User: What is the target, and where does the binder sit?

Model: It is a DUF1508 domain-containing protein from Actinomycetes, possibly a single domain. A nanobody covers a largely hydrophobic patch including target Phe2, Ile23, Met39, Phe42 and Ile76, bordered by Glu40 and Glu79. All structures and binding outcomes here are computed, not measured.

User: The target is: MFNFKVTPDGQGSYVVSAGTRDILIWEKTAKNRSVSNLMEAFTMQDAYSLAHAASKRQGLFTGSLSDFESQCDMEIVAEDEPDPTNPDR

The starting nanobody, numbered sequentially, is: QVQLQESGGGLVQAGGSLRLSCAASAAIRGLVFIGWYRQAPGKERAAAAAAFGSDLTLAADSVKGRFTISRDNAKNTVYLQMNSLKPEDTAVYYCAALVDRGGLVRYWGQGTQVTVSS

Backbone model:
């Protein structure tokens, strides 16, 4: 899954997982979005827009992309992140 | 530094199959996604297929249904199974990883040649 950690202003964080349905929705939200473009030139704006589409479909956020960008911090949840209890390993 | 090494390329007749491998020297910390790109003679390099974690795979329309990407995390290896090959699939195939190192960084392998004869 393509995972994002979202922290709405003044609230606790949640993790949203983007699957195939979320990719399809994401492709339809703007011109020139595609799997090929995602692979060629992935940006933080792409990450925000994908996280927004997944959050909205899954009932975790109900605003526009502009609202999401202004109200939420977002991080890509990358693989093999350090274990918080053993960060040196 | 991420080190990627492709293998499995070669000459194959149209309608045939090949399996490409992309071995990383170690587990890739901060991996966002890993995938395959190809560059045909005289053309720009284009996306073919990518894996996001262990359970989400995406493919470009030109190869959908014919190419399948998979991962073996125990071996730090990504595979591209290419079926029903056509002469237009002739290209250098590159493995690449998008990695979060405080910013997004893309690491490329050296490429492996695939030649599909009629």
């Amino acid at each position: 899954m393509f995972n994002f950690k979202v922290t709405p202003d003044g609230q606790g964080s949640y993790v949203v997982s983007a699957g195939t349905r979320d990719i399809l929705i994401w492709e339809k939200t703007a011109k020139n979005r595609s799997v090929s473009n995602l692979m060629e030139a992935f940006t933080m704006q792409d990450a925000y827009s994908l996280a927004h589409a997944a959050s909205k479909r899954q009932g975790l956020f109900t605003g526009s992309l502009s609202d999401f960008e202004s109200q939420c911090d977002m991080e890509i949840v990358a693989e093999d992140e350090p274990d918080p209890t053993n960060p040196d390993r | 530094q991420v080190q990627l090494q492709e293998s499995g390329g070669g000459l194959v007749q149209a309608g045939g199959s090949l399996r490409l491998s992309c071995a990383a020297s170690a587990a890739i910390r901060g991996l966002v996604f890993i995938g395959w790109y190809r560059q045909a003679p005289g053309k720009e390099r284009a996306a073919a297929a990518a894996a996001f974690g262990s359970d989400l795979t995406l493919a470009a329309d030109s190869v959908k249904g014919r190419f399948t990407i998979s991962r073996d995390n125990a071996k730090n290896t990504v595979y591209l199974q290419m079926n029903s090959l056509k002469p237009e699939d002739t290209a250098v195939y590159y493995c690449a990883a998008l990695v979060d190192r405080g910013g997004l960084v893309r690491y490329w392998g050296q490429g492996t040649q695939v030649t599909v004869s009629s």

Each step mutates the parent, the best binder so far. Binder Val32 in CDR1 touches target Phe2 and Ile76, and Ala50 in CDR2 touches target Met39. Could isoleucine in place of Val32 and glycine in place of Ala50 boost binding?

Model: Yes, predicted binding improves, and this becomes the parent. Ile32 keeps both partners, while Gly50 only grazes Met39. Isoleucine may fill the hydrophobic patch better, but neither mutation is isolated.

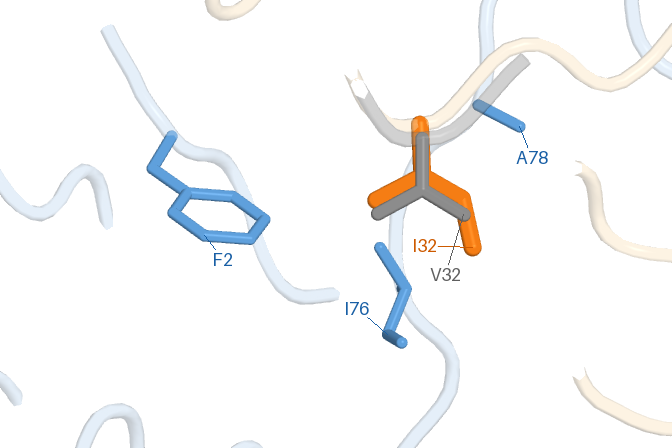
Isoleucine replacing Val32 near target Phe2 and Ile76, with the old side chain gray, the new orange and target residues blue. Here and below, any dashes link polar atoms that lie close in one sampled model; the text goes by what most predictions agree on, which may be fewer bonds.

User: Arg106 in CDR3 hydrogen-bonds to the target's Met39 backbone. Does serine in its place make a weaker or stronger partner?

Model: Much weaker, the predictions suggest, with no reliable pose. Serine is probably too small to reach the target.

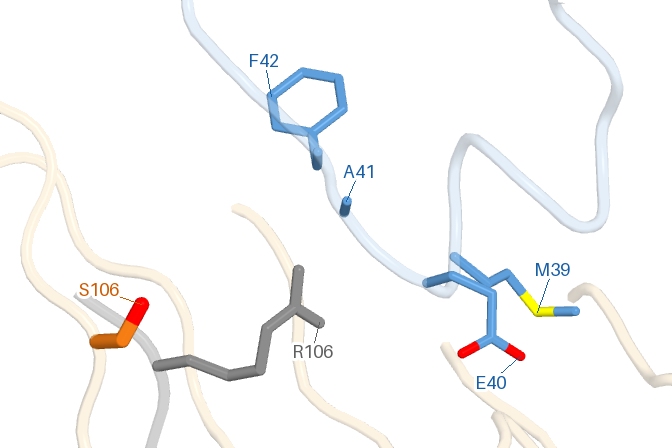
Serine replacing Arg106 near target Met39, Glu40 and Phe42.

User: Leu58 in CDR2 rests on target Val35. Does lysine in its place lose or gain affinity?

Model: It loses predicted affinity. Lys58 forms a salt bridge with target Glu27 and touches Val35 and Leu38, but the pose shifts, separating binder Leu31 from target Glu79 and binder Ile32 from target Phe2. The new charge pair apparently cannot repay those losses.

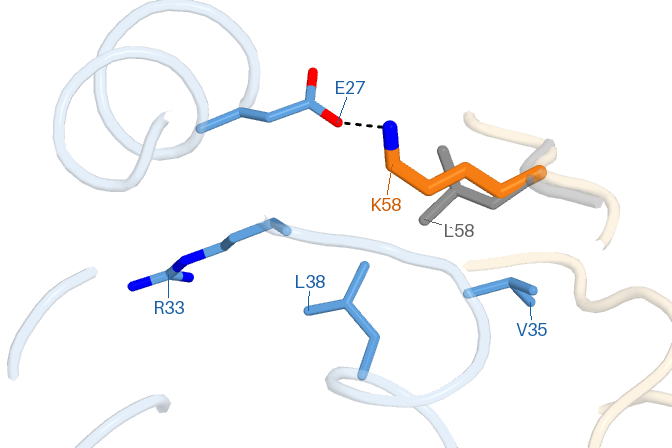
Lysine replacing Leu58 near target Glu27, Val35 and Leu38, with the old binder overlaid on the new pose.

User: Gly30 in CDR1 shares a backbone hydrogen bond with target Glu79. Could lysine in place of Gly30, with aspartate in place of Arg106, the Met39 contact, strengthen binding?

Model: No, expected binding drops sharply, and no dependable pose emerges. Aspartate near target Glu40 may be repelled, or the loop may need glycine's flexibility.

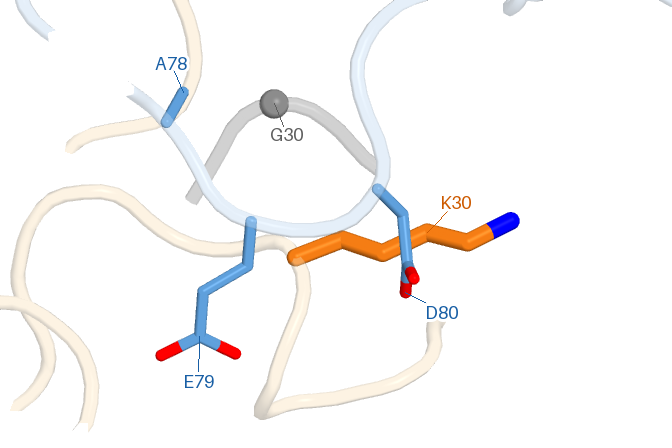
Lysine replacing Gly30 near target Glu79 and Asp80, overlaid on the parent's pose.

User: Gly50 grazes target Met39, and Asp100 in CDR3 has no stable contact. Is the variant with alanine in place of Gly50 and tyrosine in place of Asp100 weaker or stronger?

Model: Weaker, as modelled. Ala50 meets target Met39 and Tyr100 reaches Met44 and Ile76, yet binder Leu31 leaves target Glu79 and binder Ala47 stops packing against target Glu40. Those losses may outweigh the gains.

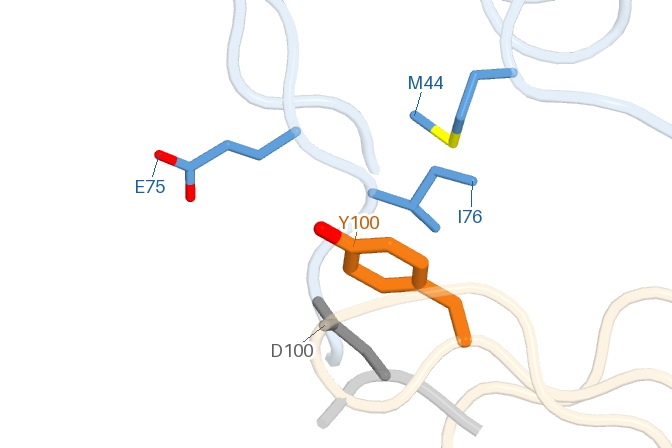
Tyrosine replacing Asp100 near target Met44 and Ile76.

User: Leu56 in CDR2 touches target Ile23, and Leu98 in CDR3 touches target Phe42. With isoleucine in place of each, and aspartate in place of Gly50 beside target Met39, is affinity lost or gained?

Model: Much is predicted to be lost, and the pose is uncertain. Burying a charge against methionine is a plausible cause, though either isoleucine could contribute.

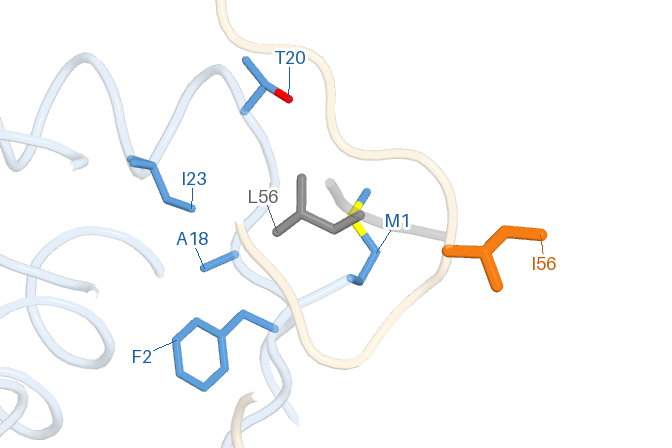
Isoleucine replacing Leu56 near target Phe2, Thr20 and Ile23, overlaid on the parent's pose.

User: Leu31 in CDR1 lies against target Glu79 and bonds to its backbone. Could aspartate in place of Leu31, with leucine in place of Arg106 at the Met39 backbone, improve binding?

Model: No, computed binding is far poorer, without a convincing pose. Asp31 may repel Glu79, and leucine may offer too little reach.

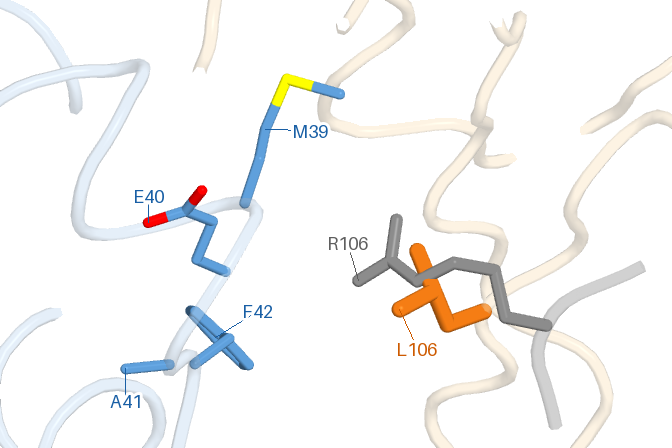
Leucine replacing Arg106 near target Met39, Glu40 and Phe42.

User: Phe33 in CDR1 sits against target Met39. Is the binder weaker or stronger with isoleucine in its place?

Model: Weaker, by prediction. Ile33 touches target Phe42 instead, so removing the ring may leave Met39 less well covered in this parent.

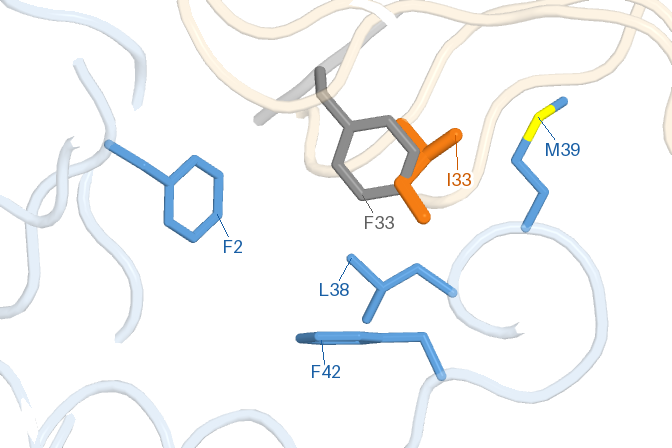
Isoleucine replacing Phe33 near target Met39 and Phe42.

User: Does tryptophan in place of Arg106, which bonds to the target's Met39 backbone, lose or gain affinity?

Model: It gains predicted affinity and becomes the parent. Trp106 only brushes target Met39, Glu40 and Phe42, while binder Asp55 regains contact with target Met1. These light contacts hardly explain the gain, though size may matter, since arginine and tryptophan are the largest residues tried here.

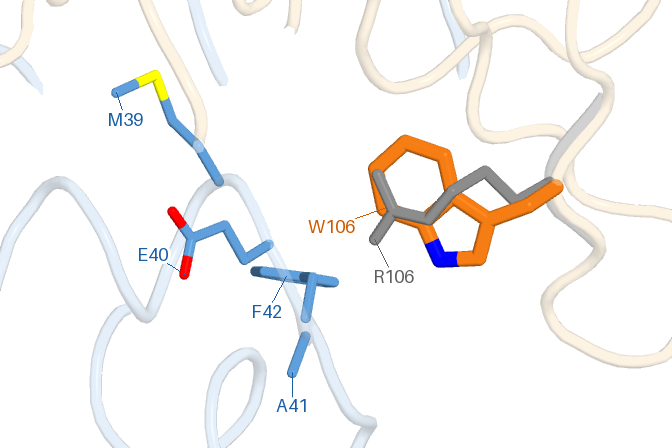
Tryptophan replacing Arg106 near target Met39, Glu40 and Phe42.

User: Phe52 in CDR2 contacts target Phe2, Leu38 and Phe42, and Leu104 in CDR3 contacts target Phe42, Thr43 and Met44. Could tryptophan in place of Phe52 and valine in place of Leu104 boost binding?

Model: No, modelled binding falls steeply, with no trustworthy pose. Tryptophan may crowd its pocket, valine may fall short, or both.

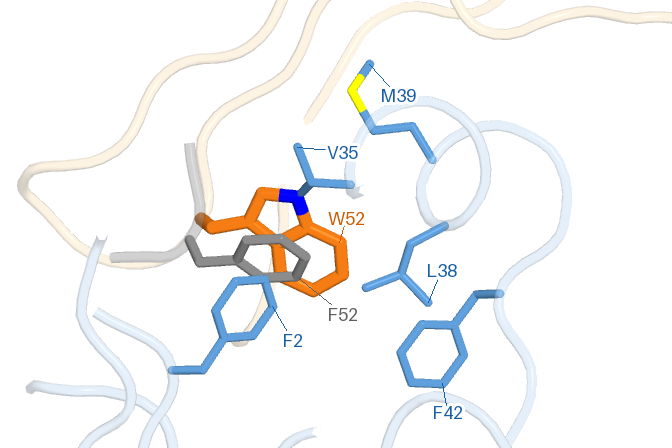
Tryptophan replacing Phe52 near target Phe2, Leu38 and Phe42.

User: Phe33 touches target Met39, Gly50 grazes it, and Val105 in CDR3 has no lasting contact. Do isoleucine in place of Phe33, alanine in place of Gly50 and histidine in place of Val105 make a weaker or stronger partner?

Model: Stronger, the predictions indicate, so all three carry forward. Ile33 meets target Phe42, binder Ala50 and Phe52 pack against target Met39, and binder Ser54 hydrogen-bonds to the target's Met1 backbone. His105 makes no persistent contact. Alanine may fill space left by the ring, which could explain why Ile33 fared worse alone, but His105 and the inherited Trp106 also differ.

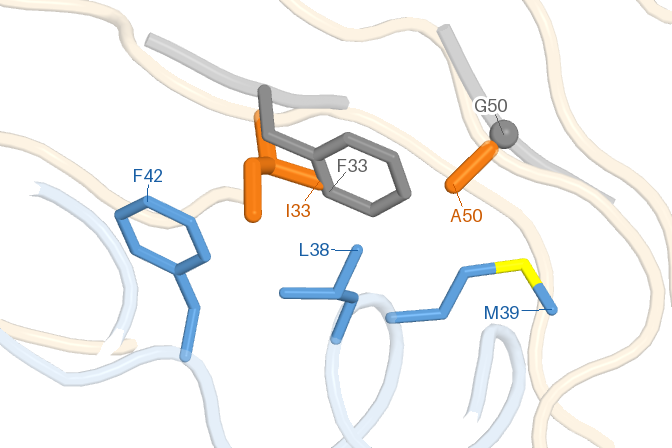
Isoleucine replacing Phe33 and alanine replacing Gly50 near target Leu38, Met39 and Phe42.

User: Ile32 touches target Phe2 and Ile76. Leu58 now covers target Ile23, Val35 and Met39, and Ala59 skims the last two. Do methionine in place of Ile32, isoleucine in place of Leu58 and valine in place of Ala59 lose or gain affinity?

Model: Predicted affinity falls greatly, and no clear pose remains. All three stay hydrophobic, so shape is the likely problem, with no single culprit identifiable.

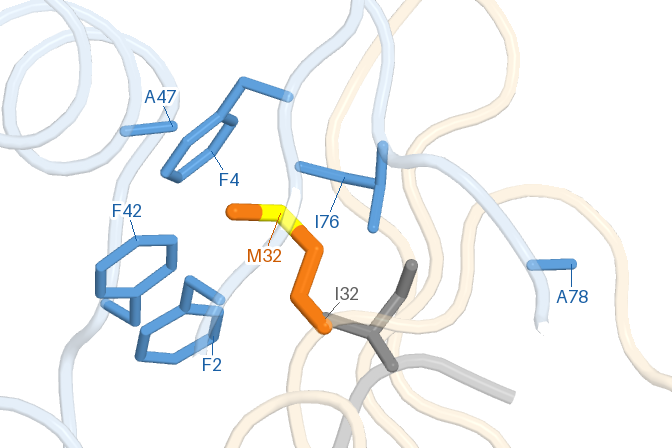
Methionine replacing Ile32 near target Phe2, Phe42 and Ile76.

User: Phe52 now contacts target Phe2, Leu38, Met39 and Phe42. Could proline in its place strengthen binding?

Model: No, expected binding declines. Pro52 keeps target Phe2 and bonds to the Met1 backbone but loses the other three partners, and binder Ser54 loses its hydrogen bonds to Met1. The small ring probably underfills the pocket.

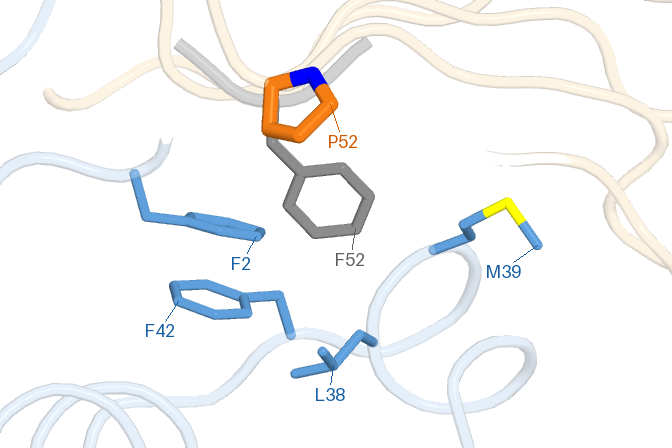
Proline replacing Phe52 near target Phe2, Leu38, Met39 and Phe42.

User: Leu58 covers target Ile23, Val35 and Met39, and Leu104 touches target Thr43 and Met44. Is the variant with isoleucine in place of Leu58 and valine in place of Leu104 weaker or stronger?

Model: Far weaker, as computed, with no settled pose. Both replacements branch next to the backbone, which may spoil leucine's fit. Each appeared in an earlier poor combination, but neither is tested alone.

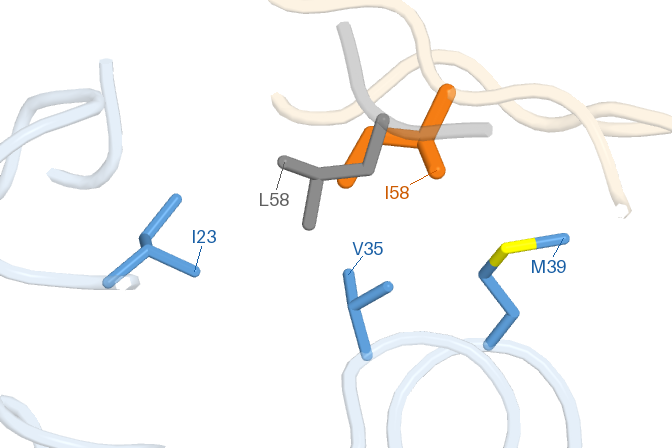
Isoleucine replacing Leu58 near target Ile23, Val35 and Met39.

User: Does serine in place of Phe52, amid target Phe2, Leu38, Met39 and Phe42, lose or gain affinity?

Model: The predicted loss is large. Like proline, Ser52 keeps target Phe2 and bonds to the Met1 backbone, giving up the rest. Being small and polar, it probably suits this hydrophobic pocket even less.

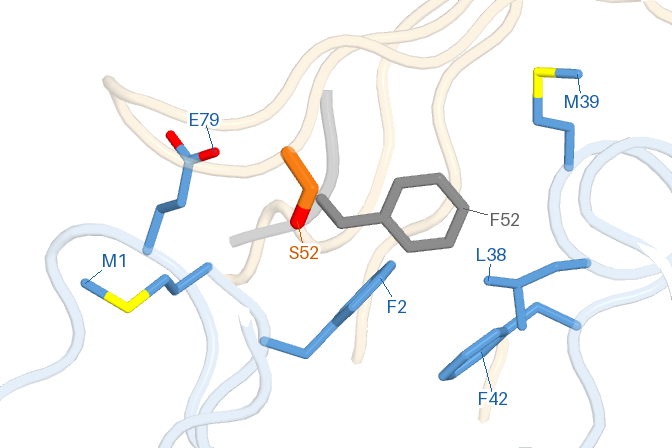
Serine replacing Phe52 near target Met1, Phe2, Leu38, Met39 and Phe42.

User: Arg29 in CDR1 skims target Asp80, Ile32 touches target Phe2 and Ile76, and Phe52 occupies that pocket. Could histidine in place of Arg29, phenylalanine in place of Ile32 and tyrosine in place of Phe52 boost binding?

Model: No, predicted binding is much worse, and the pose is unresolved. Two enlarged side chains may crowd target Phe2, although losing arginine's charge could also matter.

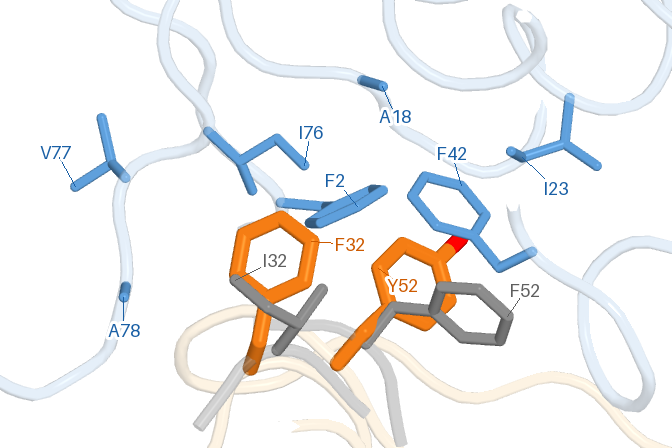
Tyrosine replacing Phe52 and phenylalanine replacing Ile32 near target Phe2, Phe42 and Ile76, overlaid on the parent's pose.

User: Which design is best overall?

Model: The one carrying Ile32, Ile33, His105 and Trp106, with Ala50 restored. It is predicted to bind far better than the start, with a confidently modelled interface.

Its sequence is: QVQLQESGGGLVQAGGSLRLSCAASAAIRGLIIIGWYRQAPGKERAAAAAAFGSDLTLAADSVKGRFTISRDNAKNTVYLQMNSLKPEDTAVYYCAALVDRGGLHWYWGQGTQVTVSS

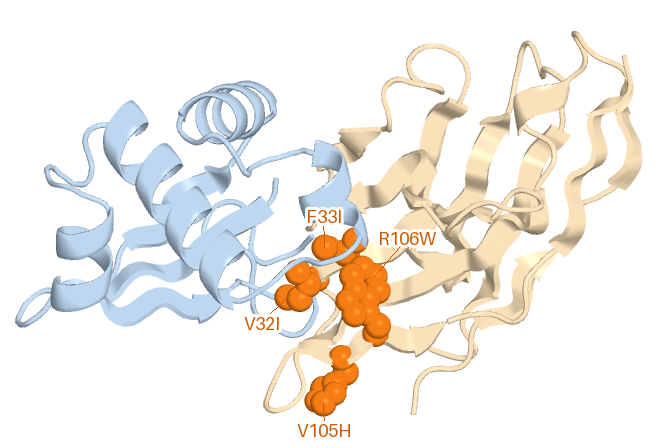
The final complex, with the target pale blue, the binder pale orange and side chains differing from the start as orange spheres.

User: What does this target want from a binder?

Model: The predictions favor closely fitted hydrophobic side chains. Binder Phe52 belongs among target Phe2, Leu38, Met39 and Phe42, with Ile32 against target Phe2 and Ile76. Binder Ile33 suits target Phe42 in the final combination, alongside Ala50 on target Met39. Leucines at binder positions 56, 58, 98 and 104 cover the surrounding surface, and position 106 favors something large, especially tryptophan.

Polar contacts hold the edges: binder Tyr37 bonds to the target's Met39 backbone, binder Ser54 and Asp55 to the target's Met1 backbone, and binder Leu31 and Arg71 to target Glu79.

The predictions argue against shrinking binder Phe52, serine at 106 and lysine at 58. Less certainly, since these appear only in combinations, they disfavor enlarging binder positions 32 and 52, swapping those leucines for isoleucine or valine, and placing aspartate beside the target's glutamates or Met39.